Interviewer: A proline, set in a loop between a glycine and a methionine, marks this site on cytochrome c from Thiomicrorhabdus. The binder is a nanobody, and both chains are numbered sequentially, with no antibody scheme.

The target: MTKEVVEDAQAAVEASTETASAGVNGQQAYSTCIGCHGANGEGGVGPQLNNQAPADIVAKLEKYKAGEQMGPMTGMMAPMAQGLSSEQMEAIAAFIGAK

The starting nanobody: QVQLQESGGGLVQAGGSLRLSCAASGTISSFNYSGWYRQAPGKERELVAGIDSNGITDYADSVKGRFTISRDNAKNTVYLQMNSLKPEDTAVYYCAVVRFSTSSPELFRAYWGQGTQVTVSS

Structure prediction before any mutation:
């Protein structure tokens, strides 16, 4: 999500941002993840994502982006995460993570 | 394209050992990741062990110290050595391999074996 804070009084509520942020589509951004994690985040060679909290998904993506060795999937996941902005990570996690 | 042939499953008494093999054929000459997965009746499939092309491994906590994944690149084969087997290890074991390119991530390919049954009797 971009840091466009337009109304501080309303931003302090941390209300759900149901409206898609400008230009970031979580489903579209997730499209390259489908091969490992499934179309609905049900898992495959990669872990199930639809049972993980969105915050946990973002935290793992940030670790991969930083180049942290997370195991034998790091060689595939790090380049994928390095192509993602923080806004895309949040949109992906909100789209595929646990509700 | 890539065909996987699993072998080495069977019936074994608790405390025994088995070695699973997953031979890859076709055009795969290098793969970024190989893994063994298992699914017991009534349970979801779980990762047992994984290994990347650099030899980095990881294991499920339940098998650490008992199972060893290894890879023989000359034979295009991934192995799972299973020692000190327990009845809880009873499952169908699946091999999977992944080819991935950072420049063309949409060409990601995952291939799965048909599974081999491992049954550990008490």
């Amino acid at each position: 999500m971009t840091k466009e804070v337009v109304e501080d009084a309303q931003a302090a509520v941390e209300a759900s941002t149901e409206t898609a942020s400008a230009g970031v589509n979580g489903q579209q951004a997730y499209s390259t993840c489908i091969g490992c994690h499934g179309a609905n985040g049900e898992g495959g060679v990669g872990p199930q994502l639809n049972n993980q909290a969105p915050a946990d998904i973002v935290a793992k993506l940030e670790k991969y982006k930083a180049g942290e060795q997370m195991g034998p999937m790091t060689g595939m996941m790090a380049p994928m995460a390095q192509g993602l902005s923080s806004e895309q990570m949040e949109a992906i996690a909100a789209f595929i993570g646990a509700k | 394209q890539v065909q996987l042939q699993e072998s080495g499953g069977g019936l074994v008494q608790a405390g025994g050992s088995l070695r699973l093999s997953c031979a890859a054929s076709g055009t795969i000459s290098s793969f970024n990741y190989s893994g063994w997965y298992r699914q017991a009746p009534g349970k979801e499939r779980e990762l047992v062990a994984g290994i990347d092309s650099n030899g980095i491994t990881d294991y499920a906590d339940s098998v650490k110290g008992r199972f060893t994944i290894s890879r023989d690149n000359a034979k295009n084969t991934v192995y799972l050595q299973m020692n000190s087997l327990k009845p809880e290890d009873t499952a169908v074991y699946y091999c999977a391999v992944v080819r991935f390119s950072t420049s063309s991530p949409e060409l990601f390919r995952a291939y799965w074996g048909q599974g081999t049954q491992v049954t550990v009797s008490s």

What are we looking at?

Designer: That proline is the target's Pro72, and it joins Val45, Met73, Met76 and Met80 in a largely nonpolar surface. Every structure and outcome here comes from computer prediction, with nothing measured in an assay. Each trial is compared with the baseline, the best design so far.

Interviewer: What does I56T+F100I do?

Designer: The pair is predicted to be tolerated, and the baseline stays. In CDR2, Thr56 lies against the target's Gly71 and Pro72, as isoleucine does. In CDR3, Ile100 loses phenylalanine's contacts with the target's Met76 and Met80, and the binder's Thr102 and Pro105 also let go. Those contacts may be dispensable, though the two mutations could offset each other.

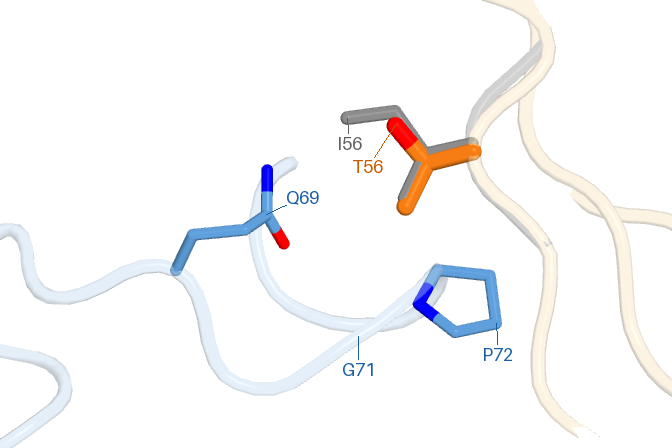
I56T beside Gln69, Gly71 and Pro72, with the old side chain gray, the new one orange and target residues blue. Here and below, any dashes link polar atoms that lie close in one sampled model; some don't hold up in repeat predictions, and the text doesn't count them.

Interviewer: And F108Y, in CDR3?

Designer: It is predicted to boost binding and becomes the baseline. The ring still rests on the target's Gly35 and Cys36, while the added hydroxyl allows hydrogen bonds to the backbone of Thr32 and Gly35. These plausibly outweigh the binder's Asn32 and Tyr33 slipping off the target's Met76.

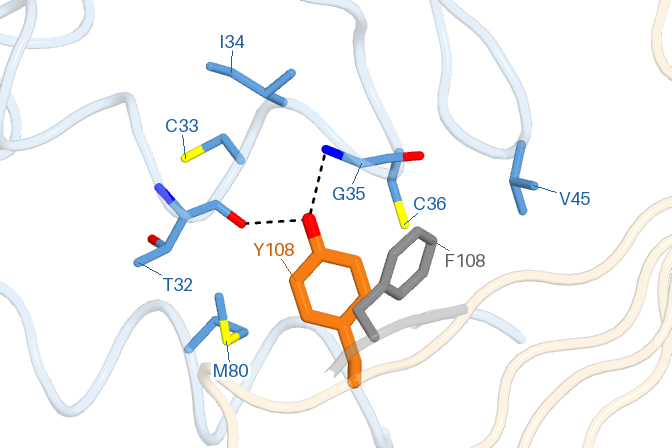
F108Y with target residues including Thr32, Gly35 and Cys36.

Interviewer: What about D58V?

Designer: Predicted binding is essentially unchanged, so it isn't kept. Valine meets the target's Pro72 just as aspartate does, suggesting that this CDR2 contact needs no charge. Elsewhere, gains and losses seem to cancel.

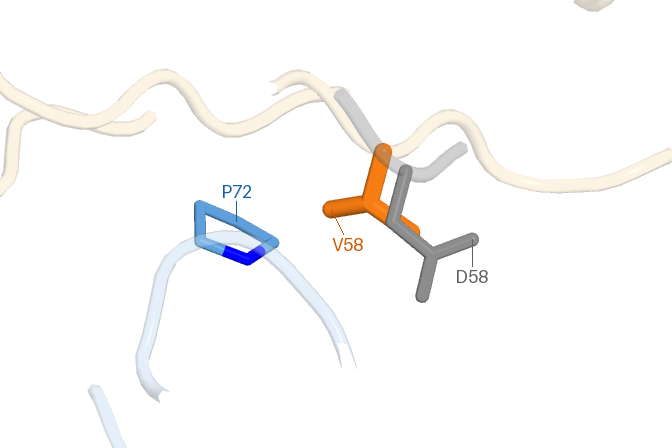
D58V next to the target's Pro72.

Interviewer: How does Y108E fare?

Designer: That mutation is predicted to diminish binding. Glutamate only grazes the target's Thr32 and Met80, giving up tyrosine's backbone hydrogen bonds and its packing on Gly35 and Cys36. A flexible, charged chain is probably a poor substitute for a flat ring here.

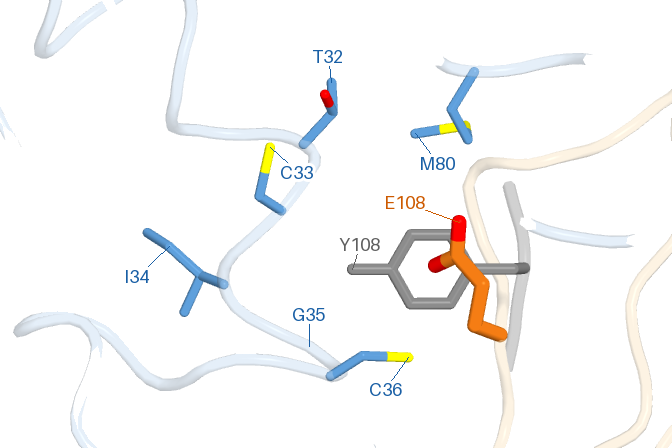
Y108E with target residues including Thr32, Gly35, Cys36 and Met80.

Interviewer: And I56F on its own?

Designer: It is predicted to be damaging. Isoleucine fits against the target's Gly71 and Pro72, whereas phenylalanine merely brushes Gln69 and Pro72. The binder's Tyr108 also loses both hydrogen bonds, so the bulkier ring may shift how the nanobody sits.

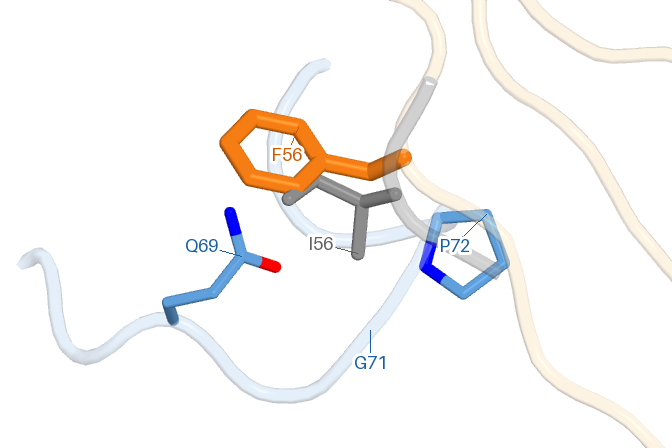
I56F near the target's Gln69, Gly71 and Pro72.

Interviewer: What happens with Y33L+I56F?

Designer: Together they are predicted to diminish binding sharply. In the baseline, Tyr33 of CDR1 spans the target's Val45, Pro72 and Met73, but this variant has no reliable placement to inspect. Since I56F alone does less predicted harm, losing the tyrosine probably adds to it.

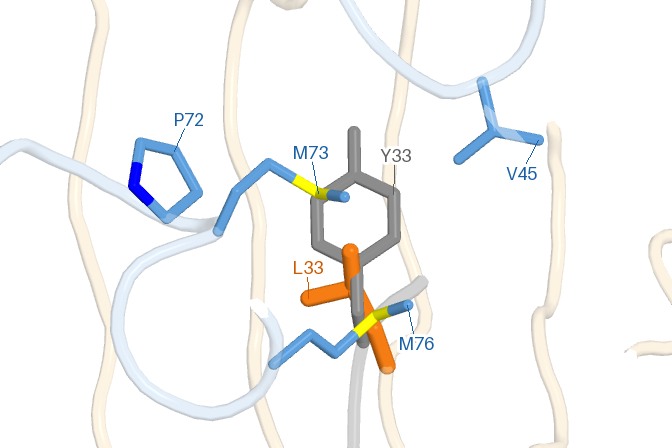
Y33L with the target's Val45, Pro72, Met73 and Met76.

Interviewer: Where does D58E+A110P lead?

Designer: To a new baseline, as the pair is predicted to be advantageous. Glu58 keeps the contact with the target's Pro72. In CDR3, Pro110 nestles against the target's Gly35 and Val45, which alanine scarcely reaches, and its ring may also stiffen the loop. The binder's Asn32 and Tyr33 regain Met76, while Tyr108 loses its hydrogen bond to Thr32. Neither mutation is tested alone, so the credit can't be divided.

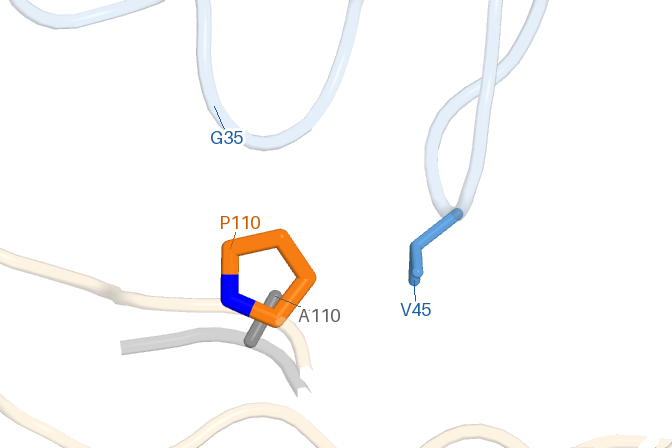
A110P beside the target's Gly35 and Val45.

Interviewer: What about Y33R?

Designer: It is predicted to be severely damaging. Tyrosine now covers the target's Val45, Pro72, Met73 and Met76, and with arginine the complex can't be modelled with confidence. A positive charge presumably suits that greasy patch badly.

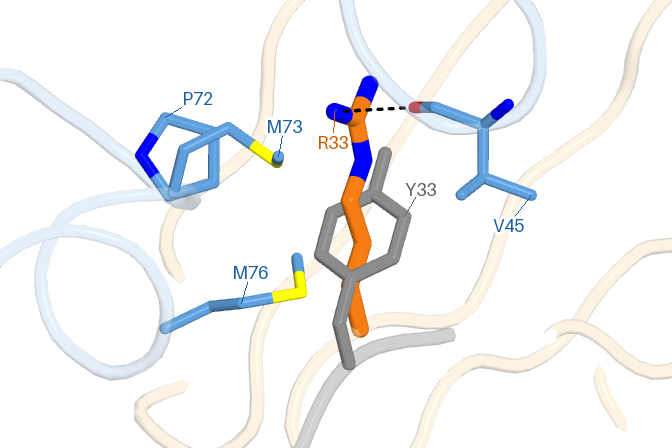
Y33R with the target's Val45, Pro72, Met73 and Met76.

Interviewer: And Y33L+I56W?

Designer: This pair is predicted to diminish binding greatly. It replaces both Tyr33 and Ile56, which lies along the target's Gln69, Gly71 and Pro72. No trustworthy arrangement emerges, so contacts can't tell us which mutation matters more.

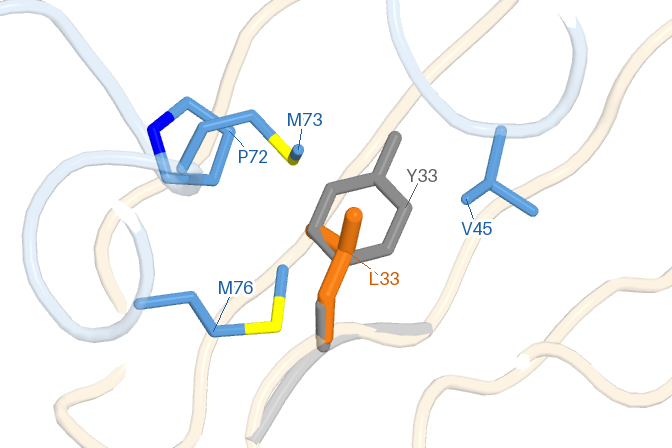
Y33L, from Y33L+I56W, with the target's Val45, Pro72, Met73 and Met76.

Interviewer: Suppose the sizes go the other way, with Y33W+I56S?

Designer: That too is predicted to be very damaging, and the binder's position is again uncertain. Tryptophan keeps an aromatic face but may be too large for tyrosine's place, while serine offers little surface to the target's Pro72 loop. Either could contribute.

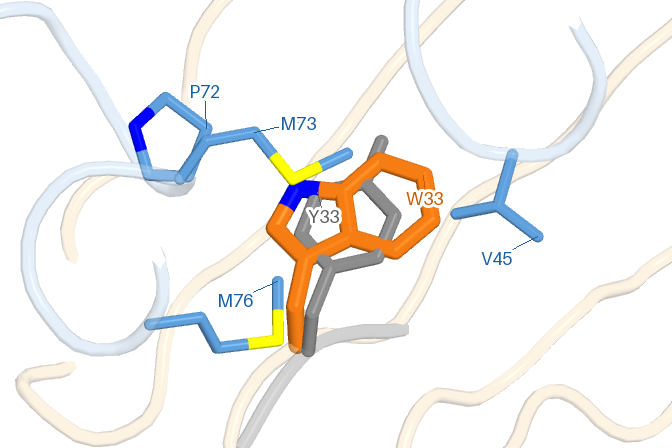
Y33W laid onto the baseline's pose, with the target's Val45, Pro72, Met73 and Met76.

Interviewer: What does A96S do, at the base of CDR3?

Designer: It is predicted to diminish binding. Alanine and serine both make only glancing contact with the target's Val45, so the contacts don't explain the result.

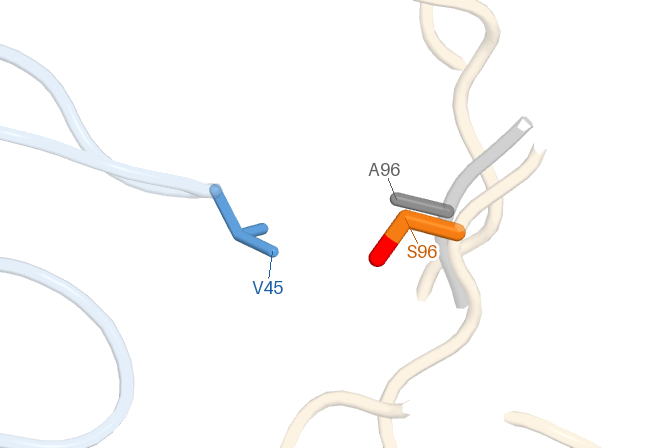
A96S near the target's Val45.

Interviewer: And E106L, further along that loop?

Designer: This one is predicted to boost binding, and it is carried forward. Neither glutamate nor leucine holds a lasting contact with the target, but the neighboring Leu107 now settles against the target's Thr32. The effect may be indirect, through the loop's shape or the removal of a charge.

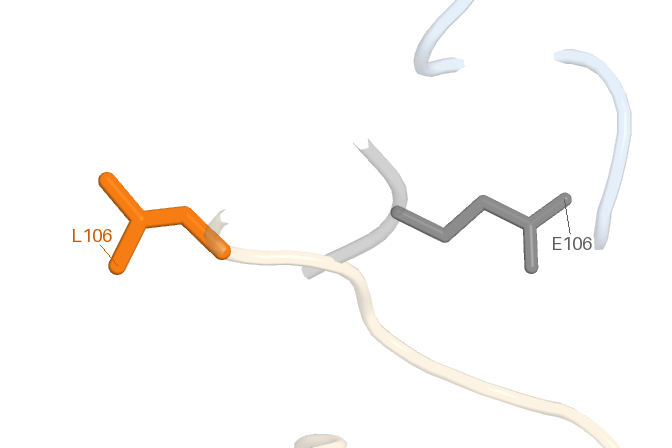
E106L with the old binder laid onto the new pose and no target residue close enough to draw.

Interviewer: How about Y33M?

Designer: It is predicted to be highly damaging. Methionine keeps the target's Met73 and Met76 but loses Val45 and Pro72. Being nonpolar seems insufficient without the breadth of tyrosine's ring.

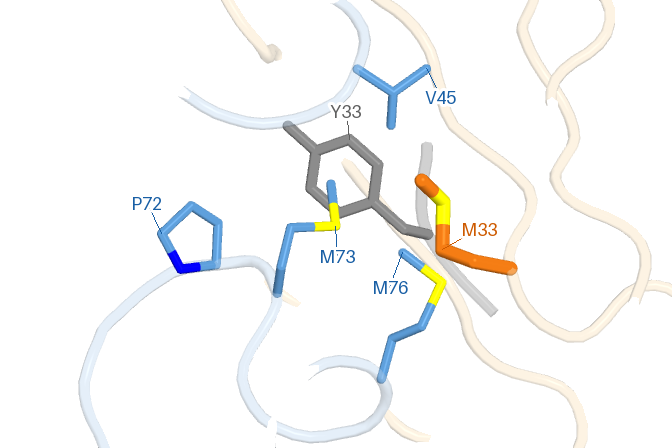
Y33M with the target's Val45, Pro72, Met73 and Met76.

Interviewer: What comes of Y108N?

Designer: Asparagine there is predicted to diminish binding. In the current baseline, Tyr108 lies on the target's Met76 and Met80, whereas Asn108 only skims Gly35. The binder's Phe100 moves onto Met76, Pro79 and Met80, apparently without making up the loss, and Leu107 leaves Thr32. As with glutamate, the missing ring is the likely cost.

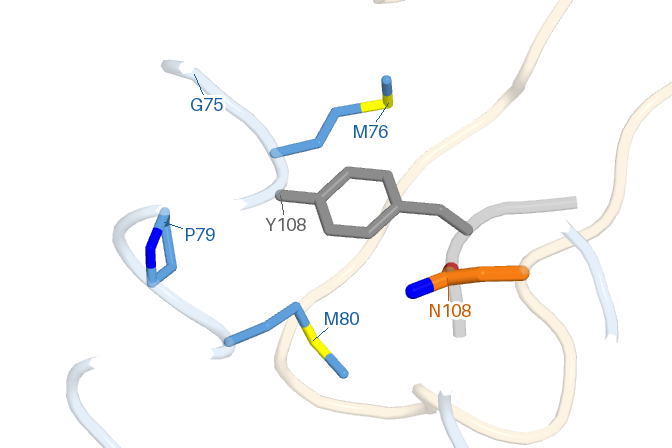
Y108N with the target's Gly75, Met76, Pro79 and Met80.

Interviewer: And Y33H?

Designer: Histidine is predicted to diminish binding steeply. It keeps the target's Pro72, Met73 and Met76 but misses Val45. A smaller, more polar ring apparently can't bridge the whole patch.

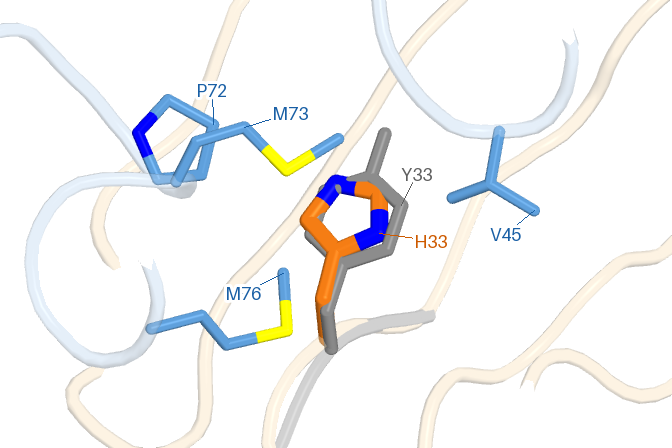
Y33H with the target's Val45, Pro72, Met73 and Met76.

Interviewer: What about G50Q+L107E?

Designer: The combination is predicted to be damaging. In CDR2, Gln50 presses on the target's Pro72, which glycine hardly meets, while Glu107 gives up leucine's contact with Thr32. Crowding at one spot or lost packing at the other could be responsible.

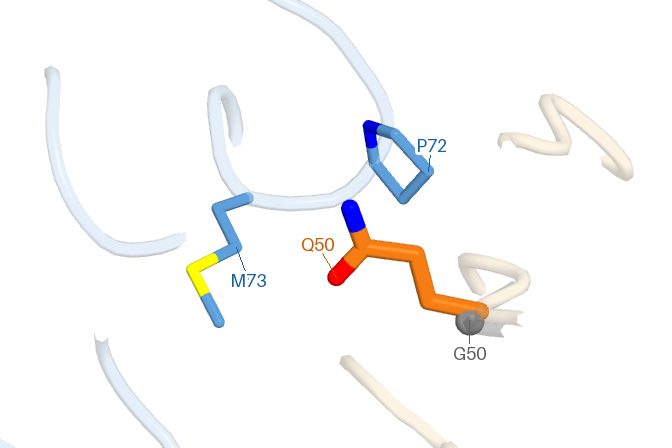
G50Q beside the target's Pro72 and Met73.

Interviewer: And G50N by itself?

Designer: It is also predicted to diminish binding. Asparagine adds contact with the target's Pro72, and the binder's Leu106 reaches Met80, but Asn32 comes off Met76 and Leu107 off Thr32. Glycine may be useful because it leaves the proline room.

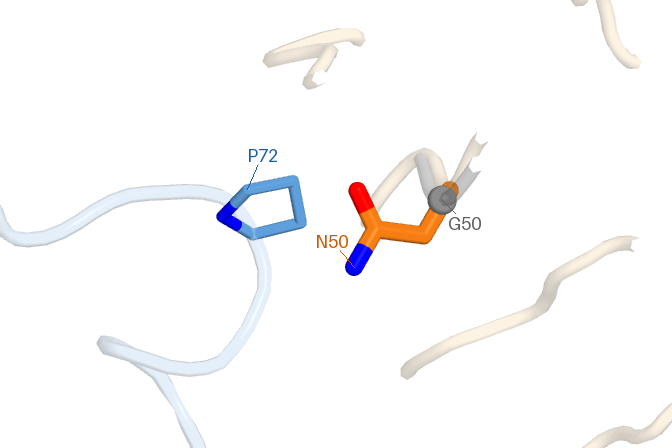
G50N next to the target's Pro72.

Interviewer: How does P110L turn out?

Designer: It is predicted to be strongly damaging. Leucine keeps the target's Val45 but loses Gly35. The binder's Tyr108 swaps its Met76 contact for backbone hydrogen bonds to Thr32 and Gly35, while Asn32 and Leu107 lose their contacts. Proline's compact ring may hold CDR3 in a way that those bonds can't replace.

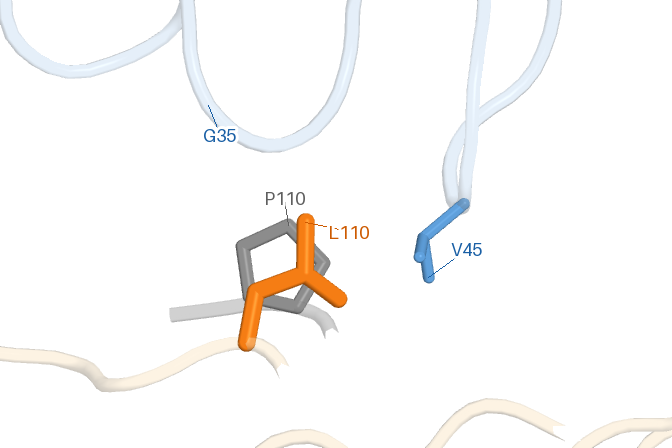
P110L beside the target's Gly35 and Val45.

Interviewer: Which design comes out best overall?

Designer: The one carrying D58E+E106L+F108Y+A110P, which is predicted to boost binding greatly over the start, though its modelled interface is only moderately certain.

Its sequence: QVQLQESGGGLVQAGGSLRLSCAASGTISSFNYSGWYRQAPGKERELVAGIDSNGITEYADSVKGRFTISRDNAKNTVYLQMNSLKPEDTAVYYCAVVRFSTSSPLLYRPYWGQGTQVTVSS

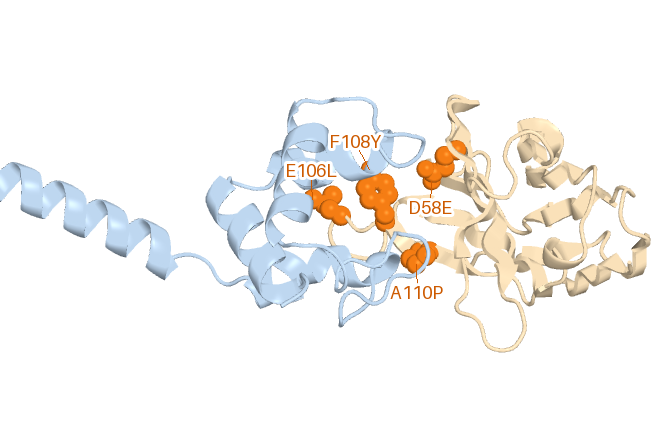
The final complex, with the target pale blue, the binder pale orange and side chains that differ from the start as orange spheres.

Interviewer: So what does this target want from a binder?

Designer: The predictions favor shaped, mostly nonpolar packing. Above all they favor Tyr33 across the target's Val45, Pro72, Met73 and Met76, since every variant lacking it fares far worse. In CDR3, they favor a tyrosine ring at 108, compact proline at 110, alanine at 96 and leucine over glutamate at 106. Around the target's Pro72, they favor glycine at 50 and a modest side chain such as isoleucine at 56, while 58 is permissive. The binder's Tyr37, Val98 and Trp112 also meet the target's Val45, with Tyr37 hydrogen bonding to its backbone, but none is varied here.

The changes to avoid, on these predictions, are replacing Tyr33, putting a polar side chain without a ring at 108, and adding bulk at 50, 56 or 110, even when a new contact comes with it.